Minibinder substitutions against an Alicyclobacillus methyltransferase

The site on this methylated-DNA--[protein]-cysteine S-methyltransferase from Alicyclobacillus posed a problem of mixed chemistry: long, flexible, charged side chains lay among polar amides and small nonpolar patches, spread over helices and loops. All structures and binding outcomes described here were predicted by computer, and none was measured.

Target sequence: MNAVERRILQMPVEQVSGSTQMTPYGSFSLIACERGLMYAGWGGLEAFTEYVNQYPSGELSRSYLQQASSELDAYFRGTLSTFSVPLVYQGTPFQEAVWSGLMTIPFGETWSYRQLAVHIGNPLAVRAVGQANRANRIAVIIPCHRVIGADGGLVGYAGTATDLKASLIGHEHSVVAHR

Starting binder sequence: SEEDEEEFEVFKQIVPSYTPLDLYDFVEIPIEYLQDRKRAHRRRVRRGELSEEEAAAEEHDMRLDLRHTRYVNELLEDPELKAAFGRQLEELAR

This is the structural model for those sequences.
């Protein structure tokens, strides 16, 4: 179980619904609870099977899951720039400030880690911002792909995740160019 | 530089406060990945793809990234943190 999966298991919930869907860049999984979307990440739900089965599926968790799934489809088709599904996440005050700051980066733009650090009022926290960006529970929807290093470095995305980040940035640029 | 040392001190104040689960997420960036970036950078410099200013800025960022990553890896070897991580996993299994 990776660290993101373990972080989700910390949150108290009453209902859980999960699904996996195909995107142009691979399979993508979502997990929602009665309060909103709590996880979004690449790959399947195999590591979450026991967690998802511990809780009943309910009307609210299914509704948020379906909203998130539909919005994600629209995002990859280029017809949605802003997600509206409620998000549920928990981190330190610093982590939550970074994640909130990420959501202010406009679709089709990228910021440096320093720009995000300045935006949240902590200009000396550049690499700490990078680590909080890496700890994002809700990929794509909290747009951690919109922050890059000066050399295009992708601290927070290693190996094949680097190509994926570039693909998401390219997708958003393409959508903006055709408007 | 003095700003680099201030950034590192701020990093050391912020990052250890993350939960053990969050801290172990940093282990997913191996030192080899950062060394591969350094090799790719050297190739770009040899090919003349970067100005002197661009090359220096990239080298500086890579040095800082490596330093901060080594600190996190050292932190993760702390027996107290490993014990706290084990306790947190046990709580999640309940």
């Amino acid at each position: 179980m990776n660290a993101v999966e373990r972080r989700i298991l910390q949150m108290p919930v009453e209902q859980v619904s999960g699904s996996t869907q195909m995107t142009p860049y691979g399979s993508f999984s979502l997990i929602a609870c009665e309060r909103g979307l709590m996880y979004a990440g690449w790959g399947g739900l195999e590591a979450f099977t026991e967690y998802v089965n511990q809780y009943p599926s309910g009307e609210l968790s299914r509704s948020y899951l379906q909203q998130a799934s539909s919005e994600l489809d629209a995002y990859f088709r280029g017809t949605l720039s802003t997600f509206s599904v409620p998000l549920v996440y928990q981190g330190t005050p610093f982590q939550e400030a970074v994640w909130s700051g990420l959501m202010t980066i406009p679709f089709g733009e990228t910021w440096s880690y320093r720009q995000l650090a300045v935006h949240i009022g902590n200009p000396l926290a550049v690499r700490a911002v990078g680590q909080a960006n890496r700890a994002n529970r809700i990929a794509v929807i909290i747009p951690c792909h919109r922050v890059i290093g000066a050399d295009g470095g992708l601290v927070g995305y290693a190996g094949t995740a680097t190509d994926l980040k570039a693909s998401l940035i390219g997708h958003e640029h393409s959508v903006v160019a055709h408007r | 530089s003095e700003e680099d040392e201030e950034e590192f001190e701020v990093f050391k104040q912020i990052v250890p406060s993350y939960t053990p689960l969050d801290l172990y997420d940093f282990v997913e960036i191996p030192i080899e990945y950062l060394q591969d970036r350094k090799r790719a950078h050297r190739r770009r410099v040899r090919r003349g793809e970067l100005s002197e200013e661009e090359a220096a800025a990239e080298e500086h960022d890579m040095r800082l990234d490596l330093r901060h990553t080594r600190y996190v890896n050292e932190l993760l070897e702390d027996p107290e943190l490993k014990a706290a991580f084990g306790r947190q996993l046990e709580e999640l299994a309940r």

The 94-residue binder had four helices. Each design was made from the best design so far and compared with it. Target residues are labelled as such, and all others belong to the binder.

Design 1. Tyrosine was put in place of Glu7 in helix 1, and valine in place of Leu21 in helix 2. Glu7 had formed a salt bridge with target Arg127 and a hydrogen bond to its backbone, while Leu21 had rested against target Arg6, Arg7 and Gln10. The design scored far below the starting binder. It could not be placed reliably on the target, possibly because tyrosine lacks the charge to pair with arginine, although the shorter valine may also have contributed.

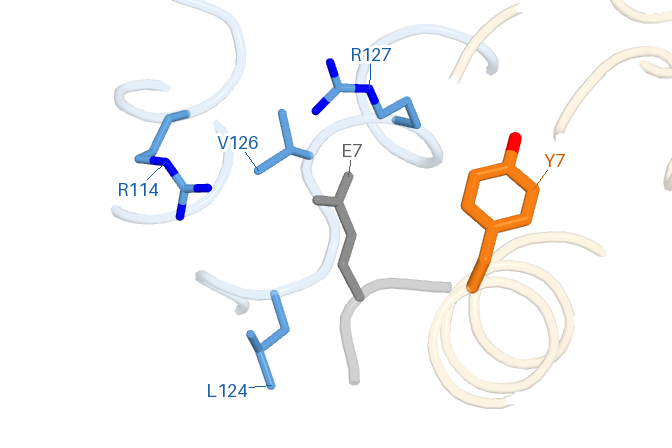
Tyrosine (orange) in place of Glu7 (gray), overlaid on the earlier pose, with target Arg114, Leu124, Val126 and Arg127 in blue. Dashes in these pictures mark polar contacts in a single prediction; a bond that most other predictions lack is treated as absent in the text.

Design 2. The only substitution was leucine in place of Asp25, a helix 2 residue that had touched target Ala3 and formed salt bridges with target Arg7 and Arg134. Computed binding went down sharply, and no dependable pose emerged. Leucine branches like aspartate but is uncharged, which suggested that this position needed its carboxylate.

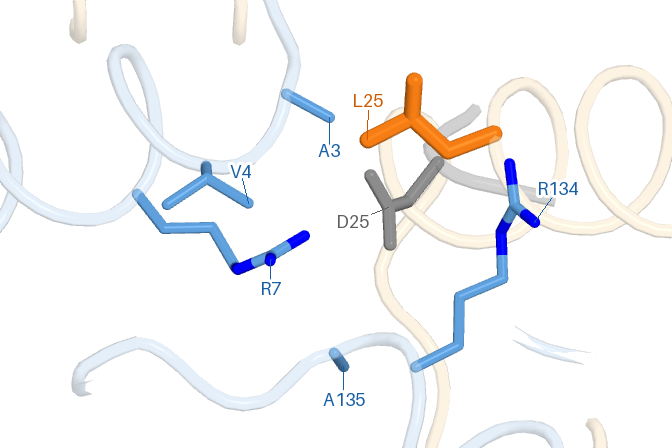
Leucine in place of Asp25, overlaid on the earlier pose near target Ala3, Arg7 and Arg134.

Design 3. Helix 4 received leucine in place of Gln88, which had only grazed target Gln10. This was predicted to boost binding and was kept. Leu88 made no lasting target contact, but the binder shifted: Glu7 gained a hydrogen bond to the backbone of target Val126, Tyr18 met target Thr92, and Ile14 and Val15 left target Ala128. The benefit was probably indirect.

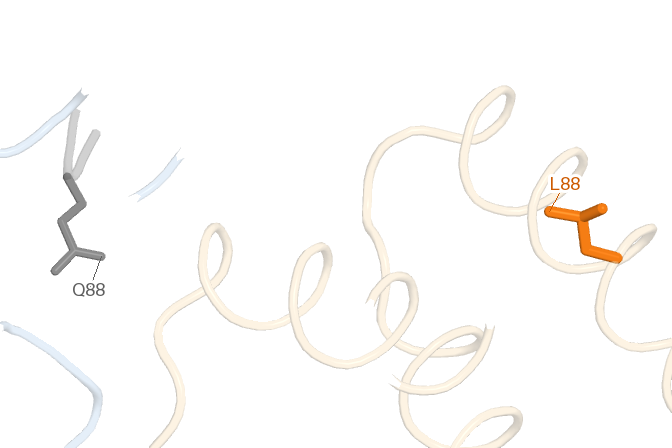
Leucine in place of Gln88, with the earlier binder overlaid on the new pose.

Design 4. Helix 2 took methionine in place of Tyr33 and arginine in place of Ala40. Tyr33 had lain against target Arg134 and Val155, whereas Ala40 had no stable partner. The pair was computed to be unfavorable. In a shifted pose, Met33 retained only target Arg134, Arg40 found no steady contact, and Glu7 lost its bond to target Val126. The aromatic ring may have covered this patch better, but its role was not isolated.

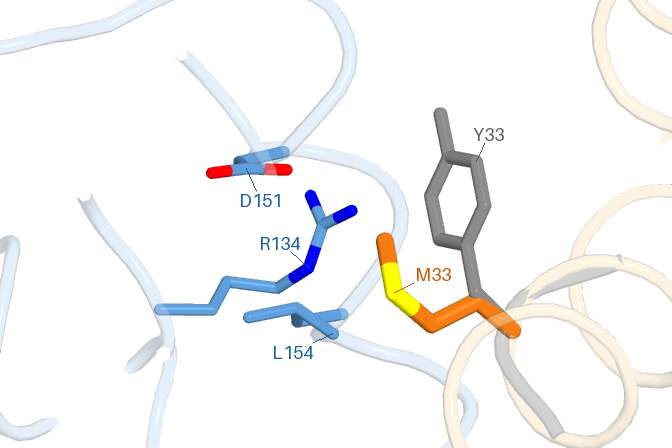
Methionine in place of Tyr33 near target Arg134, Asp151 and Leu154, with the earlier binder overlaid on the new pose.

Design 5. This design had valine in place of Ile14, tryptophan in place of Phe26, and isoleucine in place of both Ala40 and Arg44. Ile14 in helix 1 had touched target Phe94; of the three helix 2 residues, only Phe26 had a steady partner, target Gln95. Computed binding went far down. No reliable pose remained to show why, though a smaller residue at 14 could have left a gap and a larger ring at 26 could have crowded the interface.

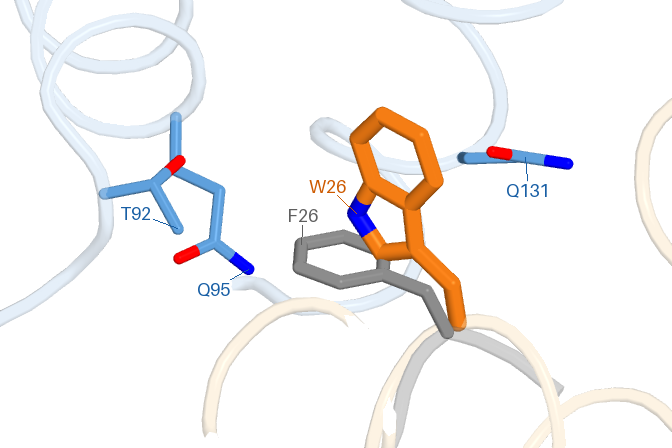
Tryptophan in place of Phe26, overlaid on the earlier pose near target Thr92, Gln95 and Gln131.

Design 6. Alanine was introduced in place of Pro16 in helix 1, and arginine in place of Tyr24 in helix 2. Neither original residue had consistently touched the target. The result scored above design 3, and both substitutions were carried forward. The contacts did not explain the gain, since Ala16 made none and Arg24 sat near the like charge of target Arg6. Removing proline may have steadied helix 1.

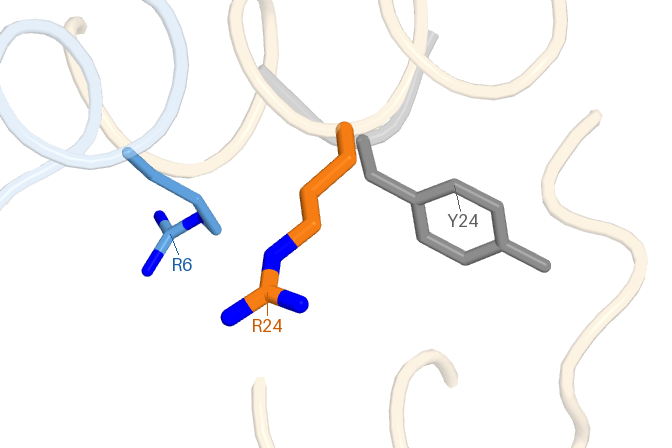
Arginine in place of Tyr24 near target Arg6.

Design 7. The substitutions were leucine in place of Glu3, aspartate in place of Glu6, phenylalanine in place of Arg37 and arginine in place of His68. In helix 1, Glu3 had paired with target Arg114 and Glu6 had brushed target Leu124. Arg37 in helix 2 had contacted target Val155, and His68 in helix 3 target Arg127. Together they were predicted to diminish binding greatly, leaving no credible pose. Removing a salt bridge while adding positive charge beside target Arg127 was a plausible cause.

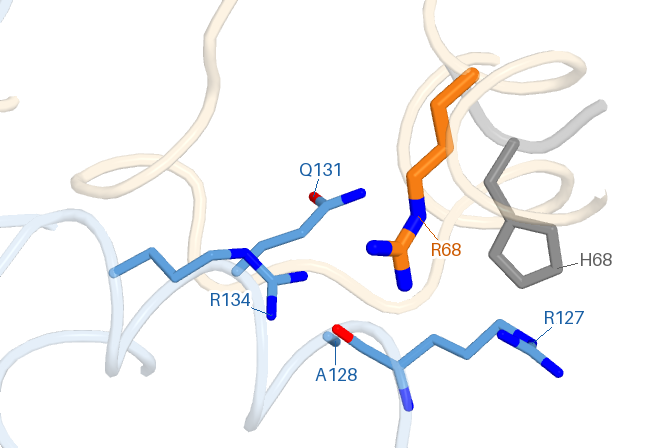
Arginine in place of His68, overlaid on the earlier pose near target Arg127, Gln131 and Arg134.

Design 8. Serine stood in place of both Glu7 and Arg24, leucine in place of Ile14, and glutamate in place of Asp36 in helix 2. Glu7 had hydrogen bonded to the backbone of target Arg127, Arg24 had neighbored target Arg6, and Ile14 and Asp36 had touched target Phe94 and Thr160, respectively. The combination scored far below design 6, and its placement was uncertain. Serine was perhaps too short to replace Glu7, though the other substitutions could share the blame.

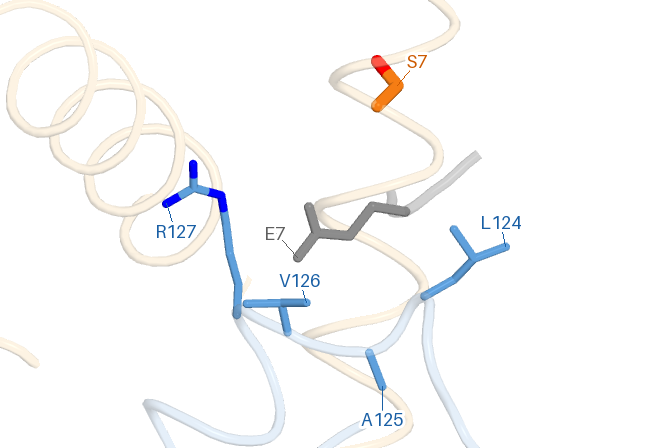
Serine in place of Glu7, overlaid on the earlier pose near target Leu124, Val126 and Arg127.

Design 9. Methionine in place of Asp25 was combined with three helix 3 substitutions: tryptophan in place of both Asp61 and Asp65, and serine in place of His68. Asp25 had paired with target Arg7, and the other two aspartates with target Arg127, which His68 also touched. The set was computed to be strongly unfavorable. The binder moved, with Met25 against target Arg7, Trp61 disengaged, Trp65 on target Gly130 and Gln131, and Ser68 hydrogen bonded to target Arg127. These contacts apparently could not replace the salt bridges.

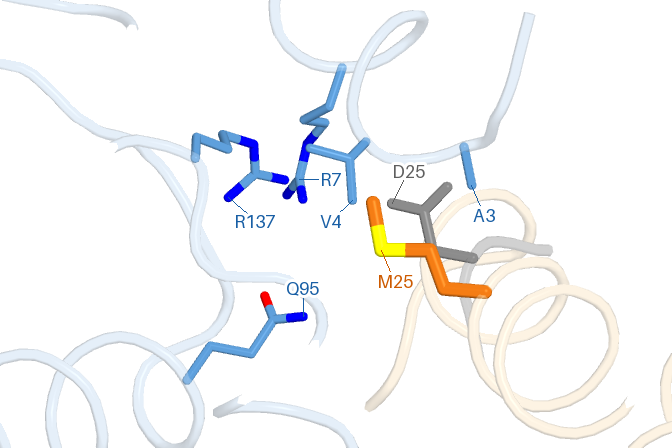
Methionine in place of Asp25 near target Ala3, Arg7 and Arg137.

Design 10. Phenylalanine was put in place of both Val10 and Glu28, glutamate in place of Asp22, and tyrosine in place of Asp65. Val10 in helix 1 had contacted target Leu124 and Ala125, while Asp22, Glu28 and Asp65 had paired with target Arg7, Arg6 and Arg127, respectively. Computed binding went down steeply. Phe10 met target Asn122 and Ala125, and Tyr65 hydrogen bonded to target Arg134, but the loss of those salt bridges probably outweighed this. Even Glu22, still acidic, kept only a contact with target Thr92.

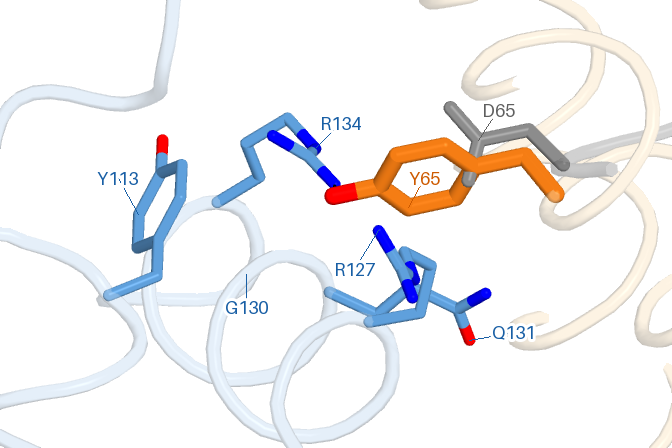
Tyrosine in place of Asp65 near target Arg127, Gln131 and Arg134.

Design 11. This design had leucine in place of Glu6 and, in helix 2, glutamate in place of Leu21, glutamine in place of Pro30 and serine in place of Ala40. Glu6 had skimmed target Leu124, Leu21 had touched target Arg7, Pro30 had touched target Gln131, and Ala40 had lacked a partner. It scored above design 6 and became the best design so far. Glu21 added a salt bridge with target Arg7 and a hydrogen bond to target Gln10, Gln30 hydrogen bonded to target Arg134, and Ser40 reached target Val155, while Leu6 remained peripheral. Asp25 also gained a salt bridge with target Arg6. The polar contacts, or a more regular helix without proline, may have accounted for the gain.

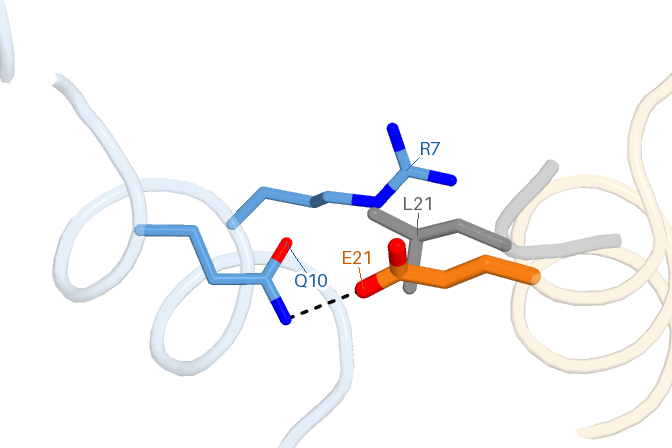
Glutamate in place of Leu21 near target Arg7 and Gln10.

Design 12. The substitutions were tryptophan in place of Glu7, threonine in place of the loop residue Tyr18, glutamine in place of Glu21 and leucine in place of Ile29 in helix 2. Glu7 had engaged target Val126 and Arg127; Tyr18, target Thr92; Glu21, target Arg7 and Gln10; and Ile29, target Ala3, Arg134 and Ala135. They were predicted to diminish binding severely. In an altered pose, Trp7 lay against its old partners without polar bonds, Gln21 lost contact, and Thr18 and Leu29 moved to target Leu124 and Asn122. Loss of the Glu7 anchor was again a likely contributor.

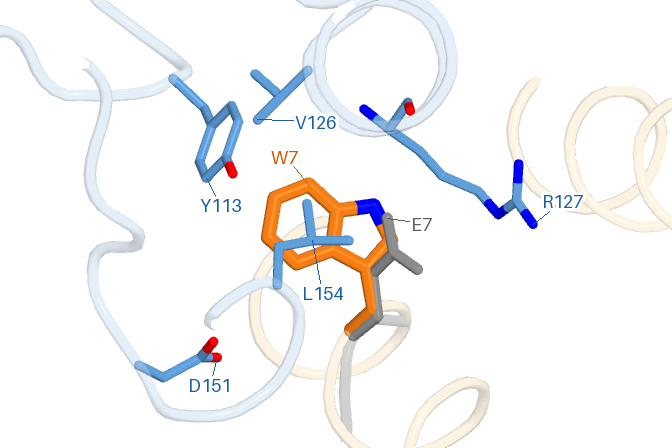
Tryptophan in place of Glu7 near target Val126, Arg127 and Leu154, with the earlier binder overlaid on the new pose.

Design 13. Tryptophan was introduced in place of both Phe11 in helix 1, which had lightly touched target Ala128, and Phe26, which had rested on target Gln131. Computed binding went down. Both new rings contacted target Gln131, and Trp11 also met target Ala128, but Glu28 lost a hydrogen bond to the backbone of target Ala3 and Ile29 left target Arg134. The added bulk may have disturbed the seating of helix 2.

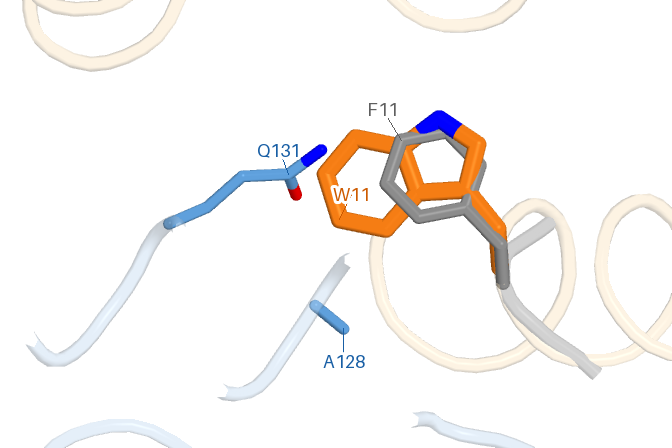
Tryptophan in place of Phe11 near target Ala128 and Gln131.

Design 14. Tyrosine stood in place of Ile29, which had nestled among target Ala3, Arg134 and Ala135. The design scored below design 11. Tyr29 gained a hydrogen bond to the backbone of target Arg134 but gave up target Ala3, and Glu28 lost its hydrogen bond there too. The compact isoleucine seemed to fit this junction better.

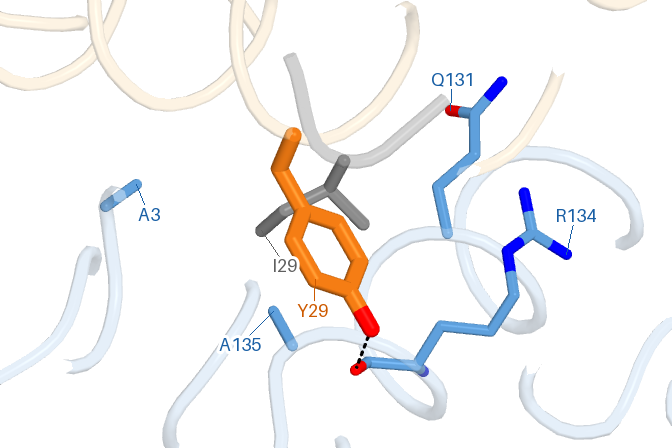
Tyrosine in place of Ile29 near target Ala3, Arg134 and Ala135.

Design 15. The only substitution was glutamine in place of Glu21, which had formed a salt bridge with target Arg7 and a hydrogen bond to target Gln10. Computed binding was essentially unchanged, and Glu21 was retained. Gln21 still lay against target Arg7 but made neither polar interaction, suggesting that those bonds had contributed little to the gain in design 11.

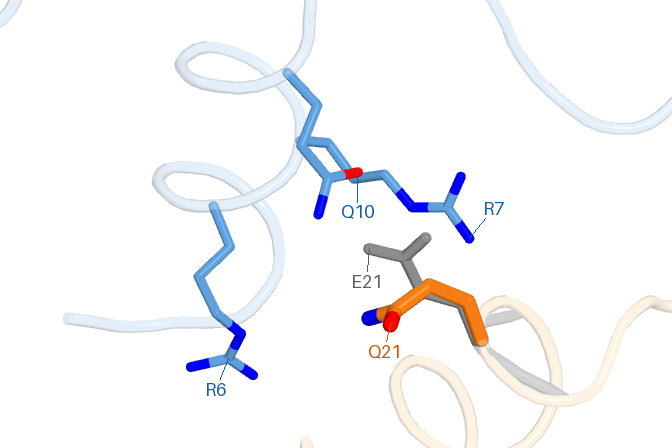
Glutamine in place of Glu21 near target Arg6, Arg7 and Gln10.

Design 11 was the best overall, with a confidently modelled interface and predicted binding far above that of the starting binder. It carried the new residues Leu6, Ala16, Glu21, Arg24, Gln30, Ser40 and Leu88.

Final binder sequence: SEEDELEFEVFKQIVASYTPEDLRDFVEIQIEYLQDRKRSHRRRVRRGELSEEEAAAEEHDMRLDLRHTRYVNELLEDPELKAAFGRLLEELAR

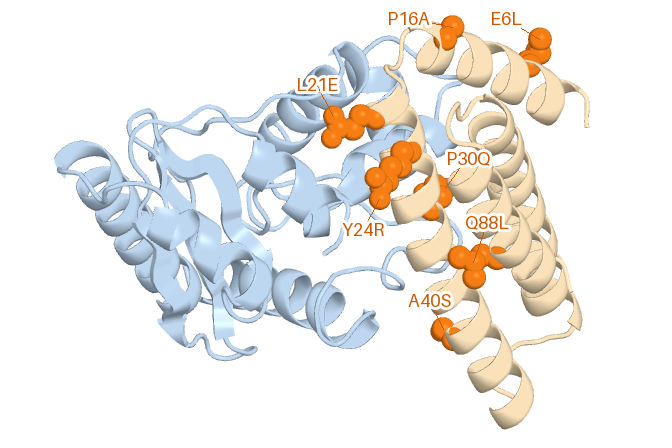
The final complex, with the target in pale blue, the binder in pale orange and side chains that differ from the start as orange spheres.

The predictions favored a binder that met the target's arginines with well-placed acids: Asp22, Asp25 and Glu28 facing target Arg6 and Arg7; Glu7, Asp61 and Asp65 around target Arg127; and Glu3 beside target Arg114. Every design that replaced one of these scored far lower, although only Asp25 was tested alone. Charge was not needed everywhere, since glutamine served about as well as glutamate at position 21.

Around these acids, the favored interface kept moderately sized nonpolar residues, with Val10 on target Leu124, Ile14 on target Phe94 and Ile29 among target Ala3, Arg134 and Ala135. Gln30 offered target Arg134 a hydrogen bond, and Tyr33 offered it an aromatic surface. Gains also came with leucine at 88 and with designs that removed helical prolines. The predictions disfavored trading the anchoring acids for uncharged side chains, putting tyrosine at 29, and enlarging both Phe11 and Phe26 to tryptophan, even where the larger residues made new contacts.